# Reading a minibinder's interface with a Sel1 repeat protein

The target, a Sel1 repeat family protein from Opitutae: MKCLIPIIIIVVASLGPSHRLGATEDANDFIGPVLAAADSGNATAQALVGTMYYYGYGLNQDYKKAFFWYKLAAEFGEVSAQATLGRMYYLGHAVRQDLVQAHKWYDIASINGHEDAGSYRHRVSEKMSHDQIIEAQELAASWIYKFKN

The starting design, a 71-residue minibinder: QKKKDDDDDEDDEMPAKNFKAAVKKLDLKDLEKFLRLLKRIQKNSSNGPNSRILEAFIRIAERVRDRKKKQ

A model of the two together, with the target as the first chain:
């Protein structure tokens, strides 16, 4: 029986760089497993997948997908993702700039022990009205209460 | 009243600190797999802002790997 599949190399190439093919060792070794862990709710993996999308590390760069995964990680209490989410709202990456949300997430990250988030929150507050700061503080307090209870 | 020149440096430092915190949570085998991926991307990358950030992230991951090997 002769198999004239001249195309073993072409089959690998036709499935795209982000799919598991068994022929790409990096996709099997790290990308597939970290995506599966993120999909299962692992907040560290979610933050890493967010980073991989943000910079295009093994996945095509995509700020909207990065935001999606960072937001999930932040909601699950991953402290670095909480600060990163604040930064994305501040810079308008994947979303329109929103200083209330930026202040909220920097505040949450700072309360949860992020070393630098308090400084970033303060800088954001310098661009906000008093009413906006009160709104952000109330949103952060509400989130923290729900997360811990 | 402080001068504003160093605000950009603080924004640059948060991604690196957050990356370090994330890779510290990986076990040694997964960190080594991630390092291989990053180094392959580095070999194929052009010069630019993302190349400098990738270089910094590789250095951070290498230091974390070396500490994990020491137990």
């Amino acid at each position: 029986m002769k198999c004239l599949i001249p195309i073993i190399i072409i089959v690998v190439a036709s499935l795209g760089p982000s799919h598991r093919l068994g022929a790409t060792e990096d996709a099997n070794d790290f990308i597939g497993p970290v995506l599966a862990a993120a999909d299962s709710g692992n907040a560290t993996a979610q933050a890493l997948v967010g980073t991989m999308y943000y910079y295009g590390y093994g996945l095509n760069q995509d700020y909207k997908k990065a935001f999606f995964w960072y937001k999930l990680a932040a909601e699950f209490g991953e402290v670095s993702a909480q600060a990163t989410l604040g930064r994305m709202y501040y810079l308008g990456h994947a979303v329109r700039q929103d200083l209330v949300q930026a202040h909220k997430w920097y505040d949450i990250a700072s309360i949860n022990g992020h070393e630098d988030a308090g400084s970033y929150r303060h800088r954001v507050s310098e661009k906000m009205s008093h009413d906006q700061i009160i709104e952000a503080q109330e949103l952060a307090a509400s989130w923290i209460y729900k997360f811990k209870n | 009243q402080k001068k504003k020149d160093d605000d950009d440096d603080e924004d640059d430092e948060m991604p690196a600190k957050n990356f370090k915190a994330a890779v510290k949570k990986l076990d040694l085998k997964d960190l080594e797999k991630f390092l291989r991926l990053l180094k392959r991307i580095q070999k194929n990358s052009s010069n630019g802002p993302n190349s400098r950030i990738l270089e910094a992230f590789i250095r951070i991951a290498e230091r974390v790997r070396d500490r994990k090997k020491k137990q």

The site is mostly helical. Binder helix 1 runs past the target's Ser80, Thr84, Arg87, His114 and Tyr120. Helix 2 covers the target's Phe30, Met52 and Tyr57, beside the acidic Asp26 and Asp29, and helix 3 rests on the target's Tyr55 and Tyr57.

All structures and binding changes here are computed, and none has been checked by experiment. Each step mutates the current lead, initially the starting design, and is compared with it.

## Asn50Val

What happens when valine replaces a polar loop residue? Predicted affinity falls sharply. The binder's Asn50 only grazes the target's Tyr55, yet the variant cannot be placed with confidence. So faint a contact explains little, though the loop may need asparagine's backbone flexibility.

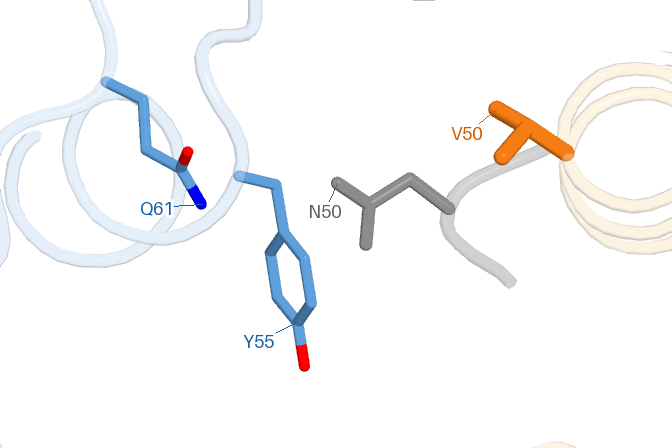
Asn50Val near the target's Tyr55 and Gln61, overlaid on the earlier pose, with the old side chain gray, the new one orange and target residues blue. Here and below, any dashes link polar atoms that lie close in one sampled model; the description keeps to bonds found in a majority of the models.

## Asp7Glu/Phe19His

Can helix 1 take a longer acid and a more polar ring? The variant is predicted to bind far worse. Asp7 forms a salt bridge with the target's Arg123, and Phe19 brushes its Thr51. No reliable pose emerges, and the two effects cannot be separated.

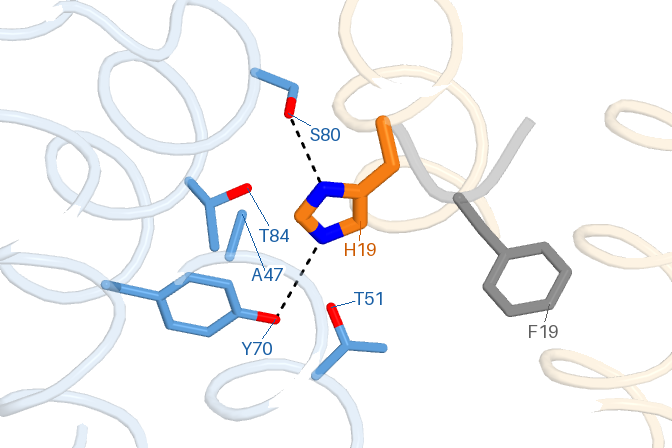
Phe19His with the target's Ala47, Thr51, Tyr70, Ser80 and Thr84.

## Asp7Tyr/Pro15Gly

What about tyrosine and glycine in that helix? This design is expected to be a weaker binder. Tyr7 finds no steady partner in place of the target's Arg123. Pro15 packs against the target's Arg87, whereas Gly15 merely skims its Tyr55. Either loss could be responsible.

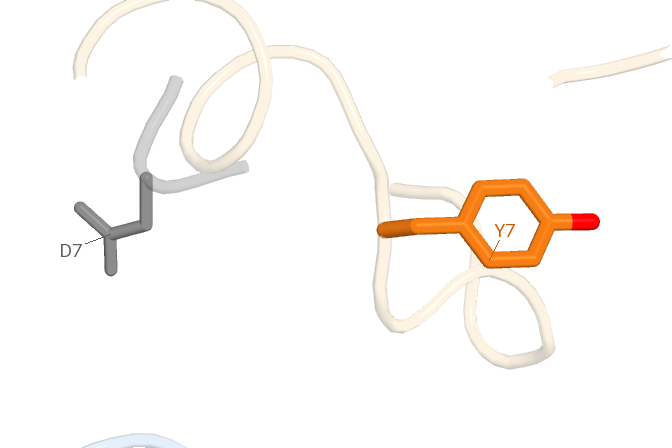
Asp7Tyr, with the old binder overlaid on the new pose and no target residue close enough to draw.

## Asn18Ile/Phe34Met

How do two aliphatic replacements fare? Predicted affinity drops steeply, and the pose becomes uncertain. In helix 1, Asn18 hydrogen-bonds to the target's Thr84, His114 and Ser80 backbone, which isoleucine's side chain cannot do. In helix 2, Phe34 packs against the target's Phe30 and Met52. Both changes are plausible causes.

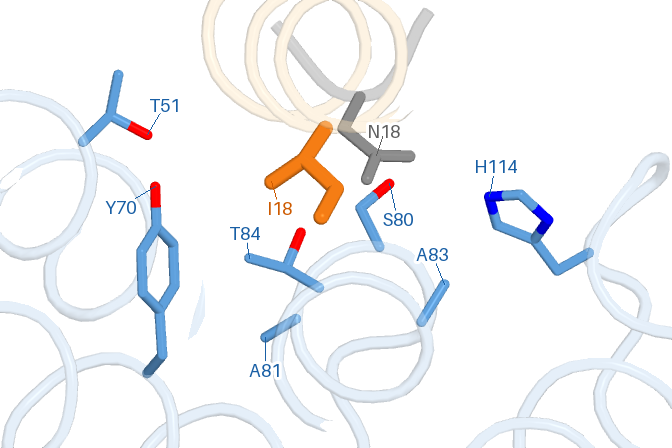
Asn18Ile on the earlier pose, near the target's Ser80, Thr84 and His114.

## Asp11Glu

Does one extra methylene in helix 1 matter? Predicted affinity is about unchanged. Either acid makes only glancing contact with the target's Arg87 and Tyr120. The binder's Asp7 loses its salt bridge at no evident cost, and the lead stays as it is.

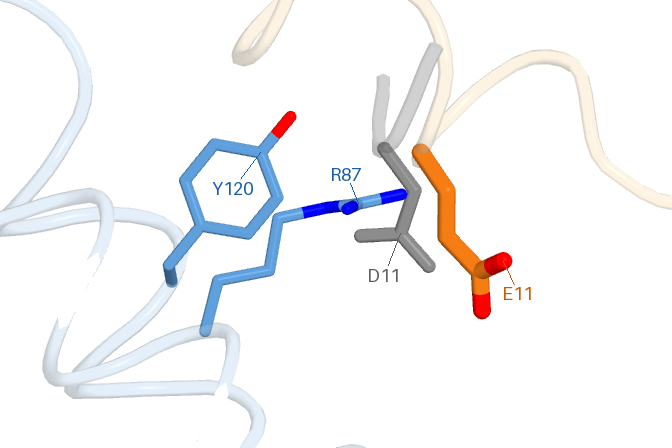
Asp11Glu beside the target's Arg87 and Tyr120.

## Leu38Val

Is a smaller hydrophobic residue interchangeable with leucine in helix 2? The variant is expected to be a much weaker binder, with no dependable pose. Leu38 packs on the target's Tyr57. Valine is shorter and less suited to helices, so it may lose reach or unsettle the fold.

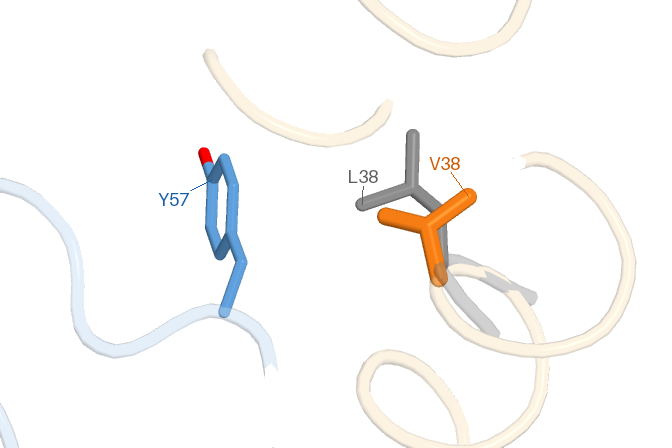
Leu38Val and the target's Tyr57, shown on the earlier pose.

## Asn18Asp

What if position 18 keeps its shape but gains a charge? It is predicted to bind far worse, and its placement is uncertain. Asparagine can both donate and accept hydrogen bonds, while aspartate only accepts. The backbone bond to the target's Ser80 probably needs that donor.

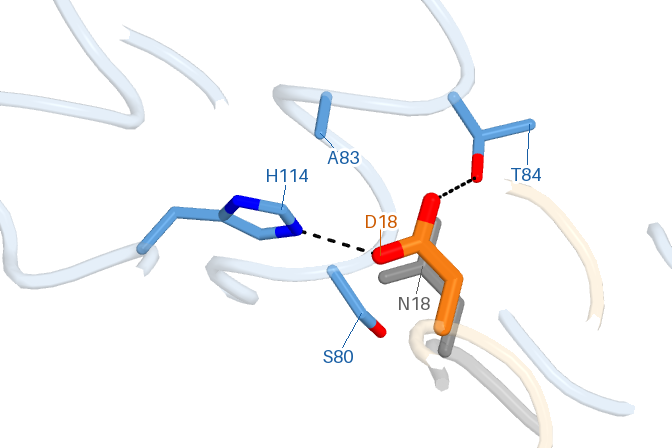
Asn18Asp among the target's Ser80, Ala83, Thr84 and His114.

## Met14Tyr

How does a ring do in place of helix 1's methionine? Predicted affinity plunges. Met14 nestles among the target's Ala83, Arg87, Tyr106 and Tyr120, while the variant has no convincing pose. This pocket may admit a flexible chain more readily than a bulky ring.

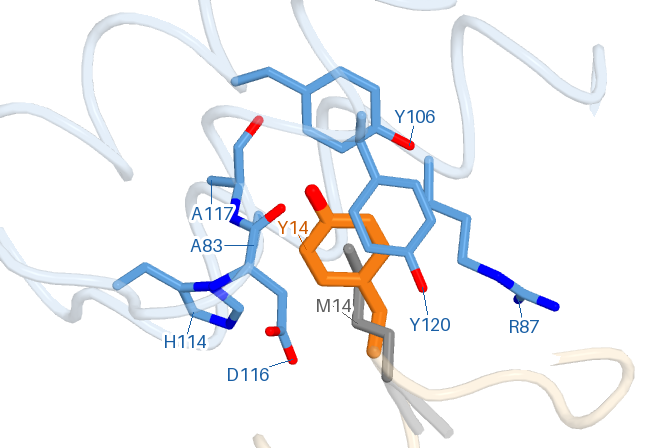
Met14Tyr on the earlier pose, among the target's Ala83, Arg87, Tyr106 and Tyr120.

## Phe19Tyr

What does a single added hydroxyl do? A far weaker binder is expected, again without a trustworthy pose. Phe19's light touch on the target's Thr51 does not explain this. Histidine also appeared here in a poorly scoring pair, so the position may prefer a nonpolar ring.

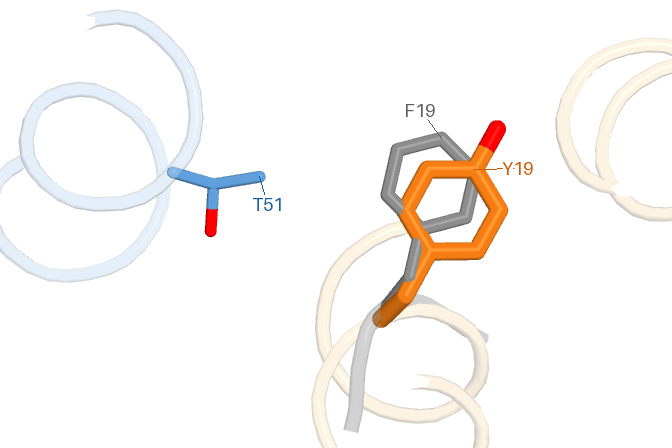
Phe19Tyr beside the target's Thr51, overlaid on the earlier pose.

## Lys25Ile

Can a hydrophobic residue replace this helix 1 lysine? Predicted affinity falls a long way. Ile25 keeps the packing against the target's Thr44 but gives up the salt bridge to its Glu78, so the charge probably matters. The binder's Asp7 also leaves the target's Arg123.

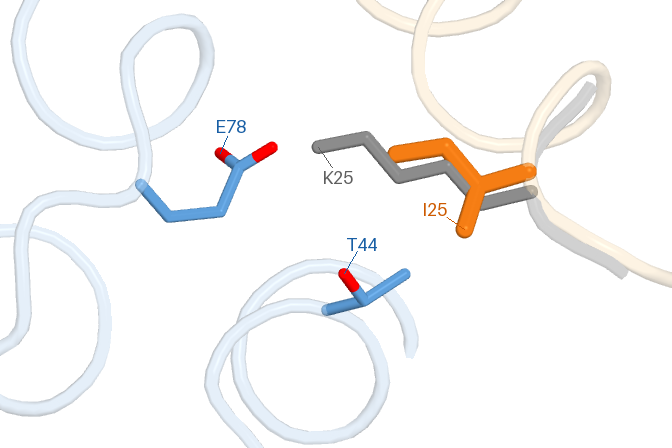
Lys25Ile with the target's Thr44 and Glu78.

## Phe34Leu

Is being hydrophobic enough at position 34? The variant is predicted to bind much worse and cannot be positioned reliably. Leucine likely covers the target's Phe30 and Met52 less fully than a broad, flat ring does.

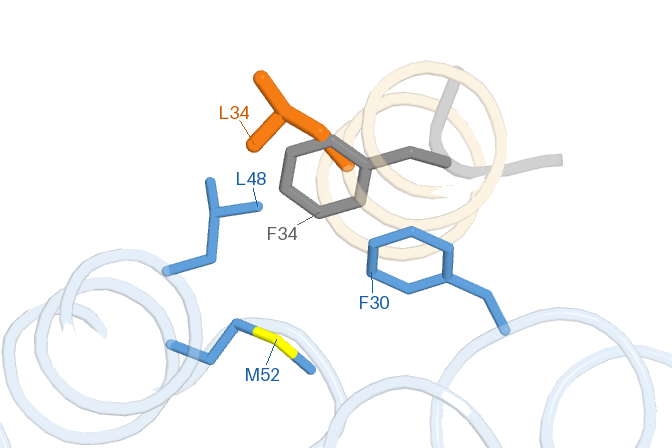
Phe34Leu on the earlier pose, facing the target's Phe30, Leu48 and Met52.

## Lys33Met

What follows from removing a charge in helix 2 while keeping a long chain? Predicted affinity declines sharply. Met33 still packs on the target's Asp29 and Phe30, but the binder's Leu26 loses that Phe30, and Asp7 loses its packing on Arg123. Positive charge may suit this acidic edge, although the lead shows no salt bridge from Lys33.

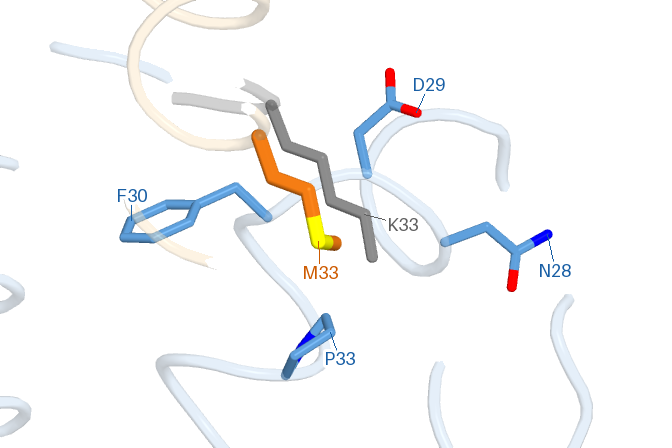
Lys33Met near the target's Asp29 and Phe30.

## Asn18His/Leu37Tyr

Is there room for two rings? The design is expected to be a far weaker binder, with an unresolved pose. Histidine could disturb Asn18's hydrogen bonds, and tyrosine could crowd the spot where Leu37 meets the target's Ile31 and Gly58. Neither is tested alone.

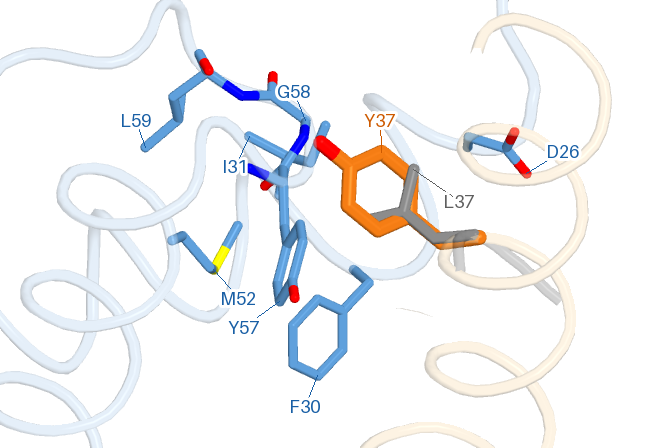
Leu37Tyr on the earlier pose, near the target's Asp26, Ile31 and Gly58.

## Phe34His

Is being aromatic enough at position 34? Predicted binding is far worse, and no firm pose is found. Like leucine and methionine, histidine lacks phenylalanine's large nonpolar ring, which the target's Phe30 and Met52 appear to favor.

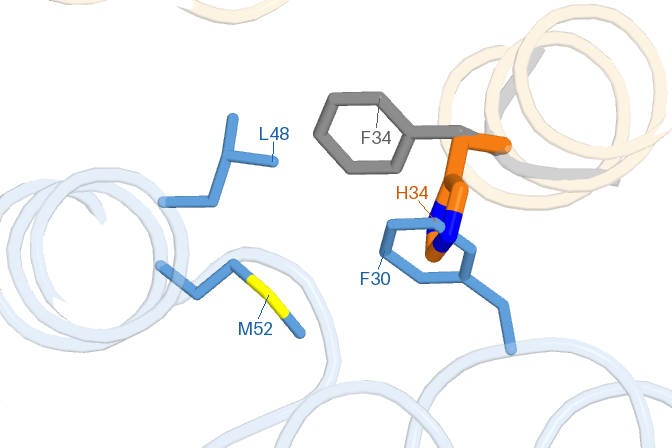
Phe34His overlaid on the earlier pose, with the target's Phe30, Leu48 and Met52.

## Phe57His

How does the same swap fare in helix 3? Predicted affinity rises, and this becomes the current lead. The binder's His57 retains the packing against the target's Tyr55 and Tyr57 and adds a hydrogen bond to the latter. Tyrosines offer both a ring and a hydroxyl, which plausibly suits a polar ring. Elsewhere, Met14 gains a backbone hydrogen bond to the target's Tyr120, while Asp7 lets go of Arg123.

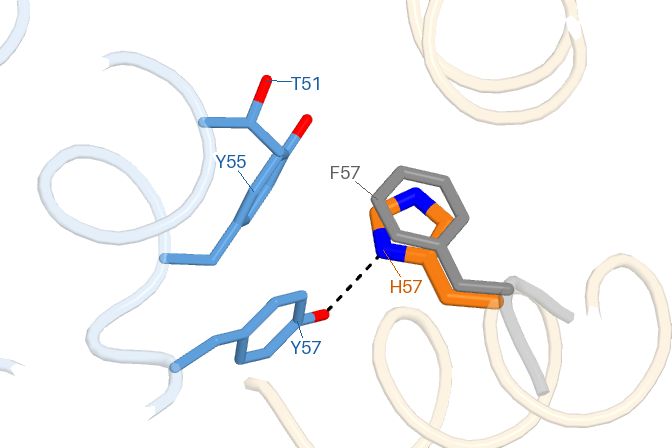
Phe57His with the target's Thr51, Tyr55 and Tyr57.

## Pro15Ala/His57Phe

What if phenylalanine returns and alanine replaces the proline? The result is predicted to bind much worse than the current lead. The hydrogen bond to the target's Tyr57 disappears, and Ala15 loses proline's packing on the target's Arg87. The reversal undoes the previous gain, and the size of the drop suggests an additional cost from alanine.

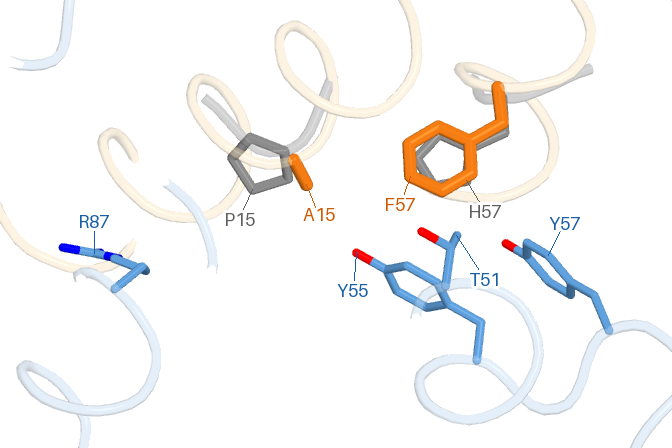
Pro15Ala/His57Phe with the target's Thr51, Tyr55, Tyr57 and Arg87.

## Asp11Glu/Ala21Ile

What do two larger side chains bring to helix 1? This is expected to be a stronger binder, and both mutations enter the current lead. Ala21 has no steady contact, whereas Ile21 packs on the target's Ser80. Glu11 gives up the salt bridge that Asp11 makes with the target's Arg123 in the His57 design, and Lys17 gains one with the target's Glu115. Asp11Glu alone was neutral earlier, which points to isoleucine without proving it.

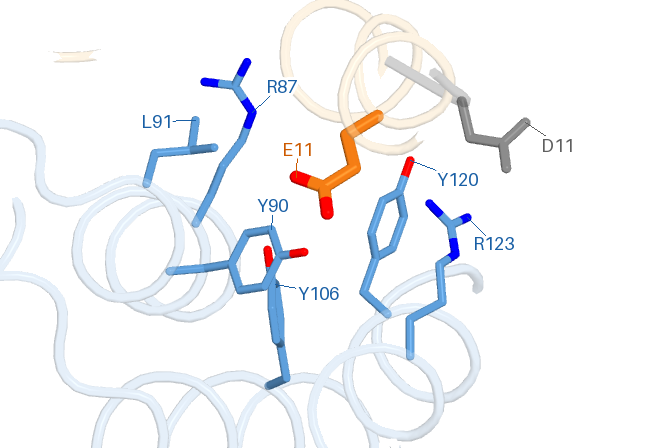
Asp11Glu near the target's Arg87, Tyr120 and Arg123.

## Met14Gln/Ala22Leu

What comes of a polar chain at 14 and a larger one at 22? Predicted affinity holds roughly level, so neither is kept. Gln14 stays in the pocket, losing the target's Ala83 but hydrogen-bonding to its Tyr106. Leu22 packs on the target's Ala47 and Leu48, which alanine hardly engages. Gains may be offset by losses, including Lys17's salt bridge to the target's Glu115.

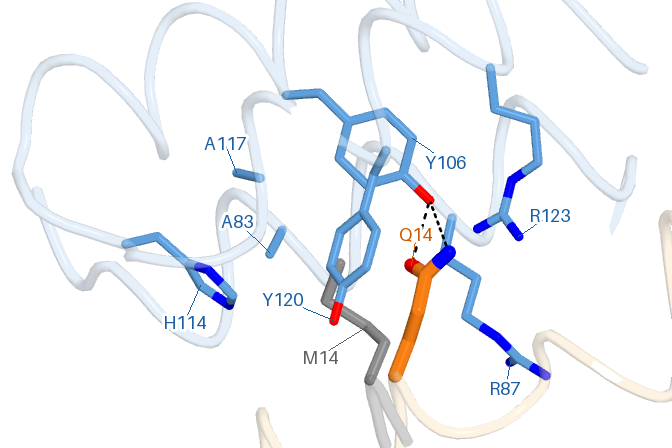
Met14Gln among the target's Ala83, Arg87, Tyr106 and Tyr120.

## Asp30Met

Does methionine in place of a helix 2 acid make a difference? The variant is predicted to bind about equally well and is not carried forward. The binder's Met30 packs on the target's Phe30, which aspartate only brushes, but an added contact need not mean a predicted gain.

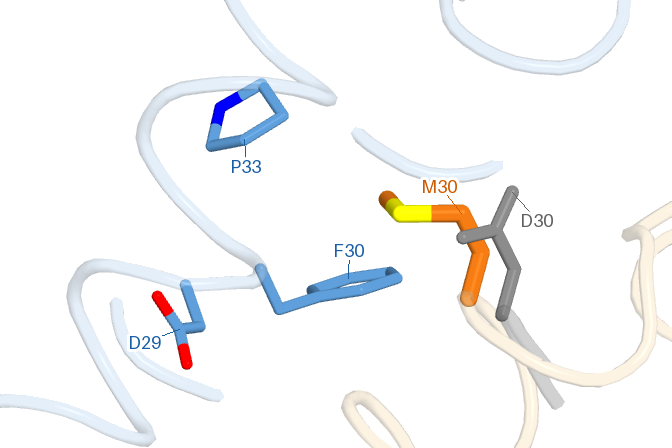
Asp30Met beside the target's Asp29, Phe30 and Pro33.

## The resulting design

The best design overall carries Asp11Glu/Ala21Ile/Phe57His: QKKKDDDDDEEDEMPAKNFKIAVKKLDLKDLEKFLRLLKRIQKNSSNGPNSRILEAHIRIAERVRDRKKKQ

It has a confidently modelled interface and is predicted to bind far better than the starting design.

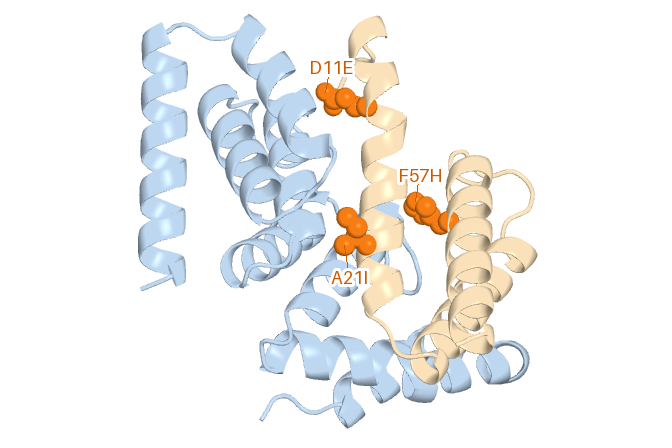
The final complex, with the target pale blue, the binder pale orange and the mutated side chains as orange spheres.

## What this target wants

In binder helix 1, the predictions favor a neutral amide at 18 for the target's Ser80, Thr84 and His114, and a positive charge at 25 for its Glu78. They also favor a flexible chain at 14, phenylalanine at 19, and probably proline at 15 and isoleucine at 21.

In helix 2, they favor lysine at 33, phenylalanine at 34 against the target's Phe30 and Met52, and leucine at 38 against its Tyr57. Helix 3 does better with histidine at 57, which both packs and hydrogen-bonds. The loop before it prefers asparagine to valine at 50.

Positions 11 and 30 look tolerant, and salt bridges to the target's Arg123 seem dispensable. The predictions argue against tyrosine at 14 or 19, a negative charge at 18, hydrophobic replacements for the lysines at 25 and 33, and smaller side chains at 34 or 38.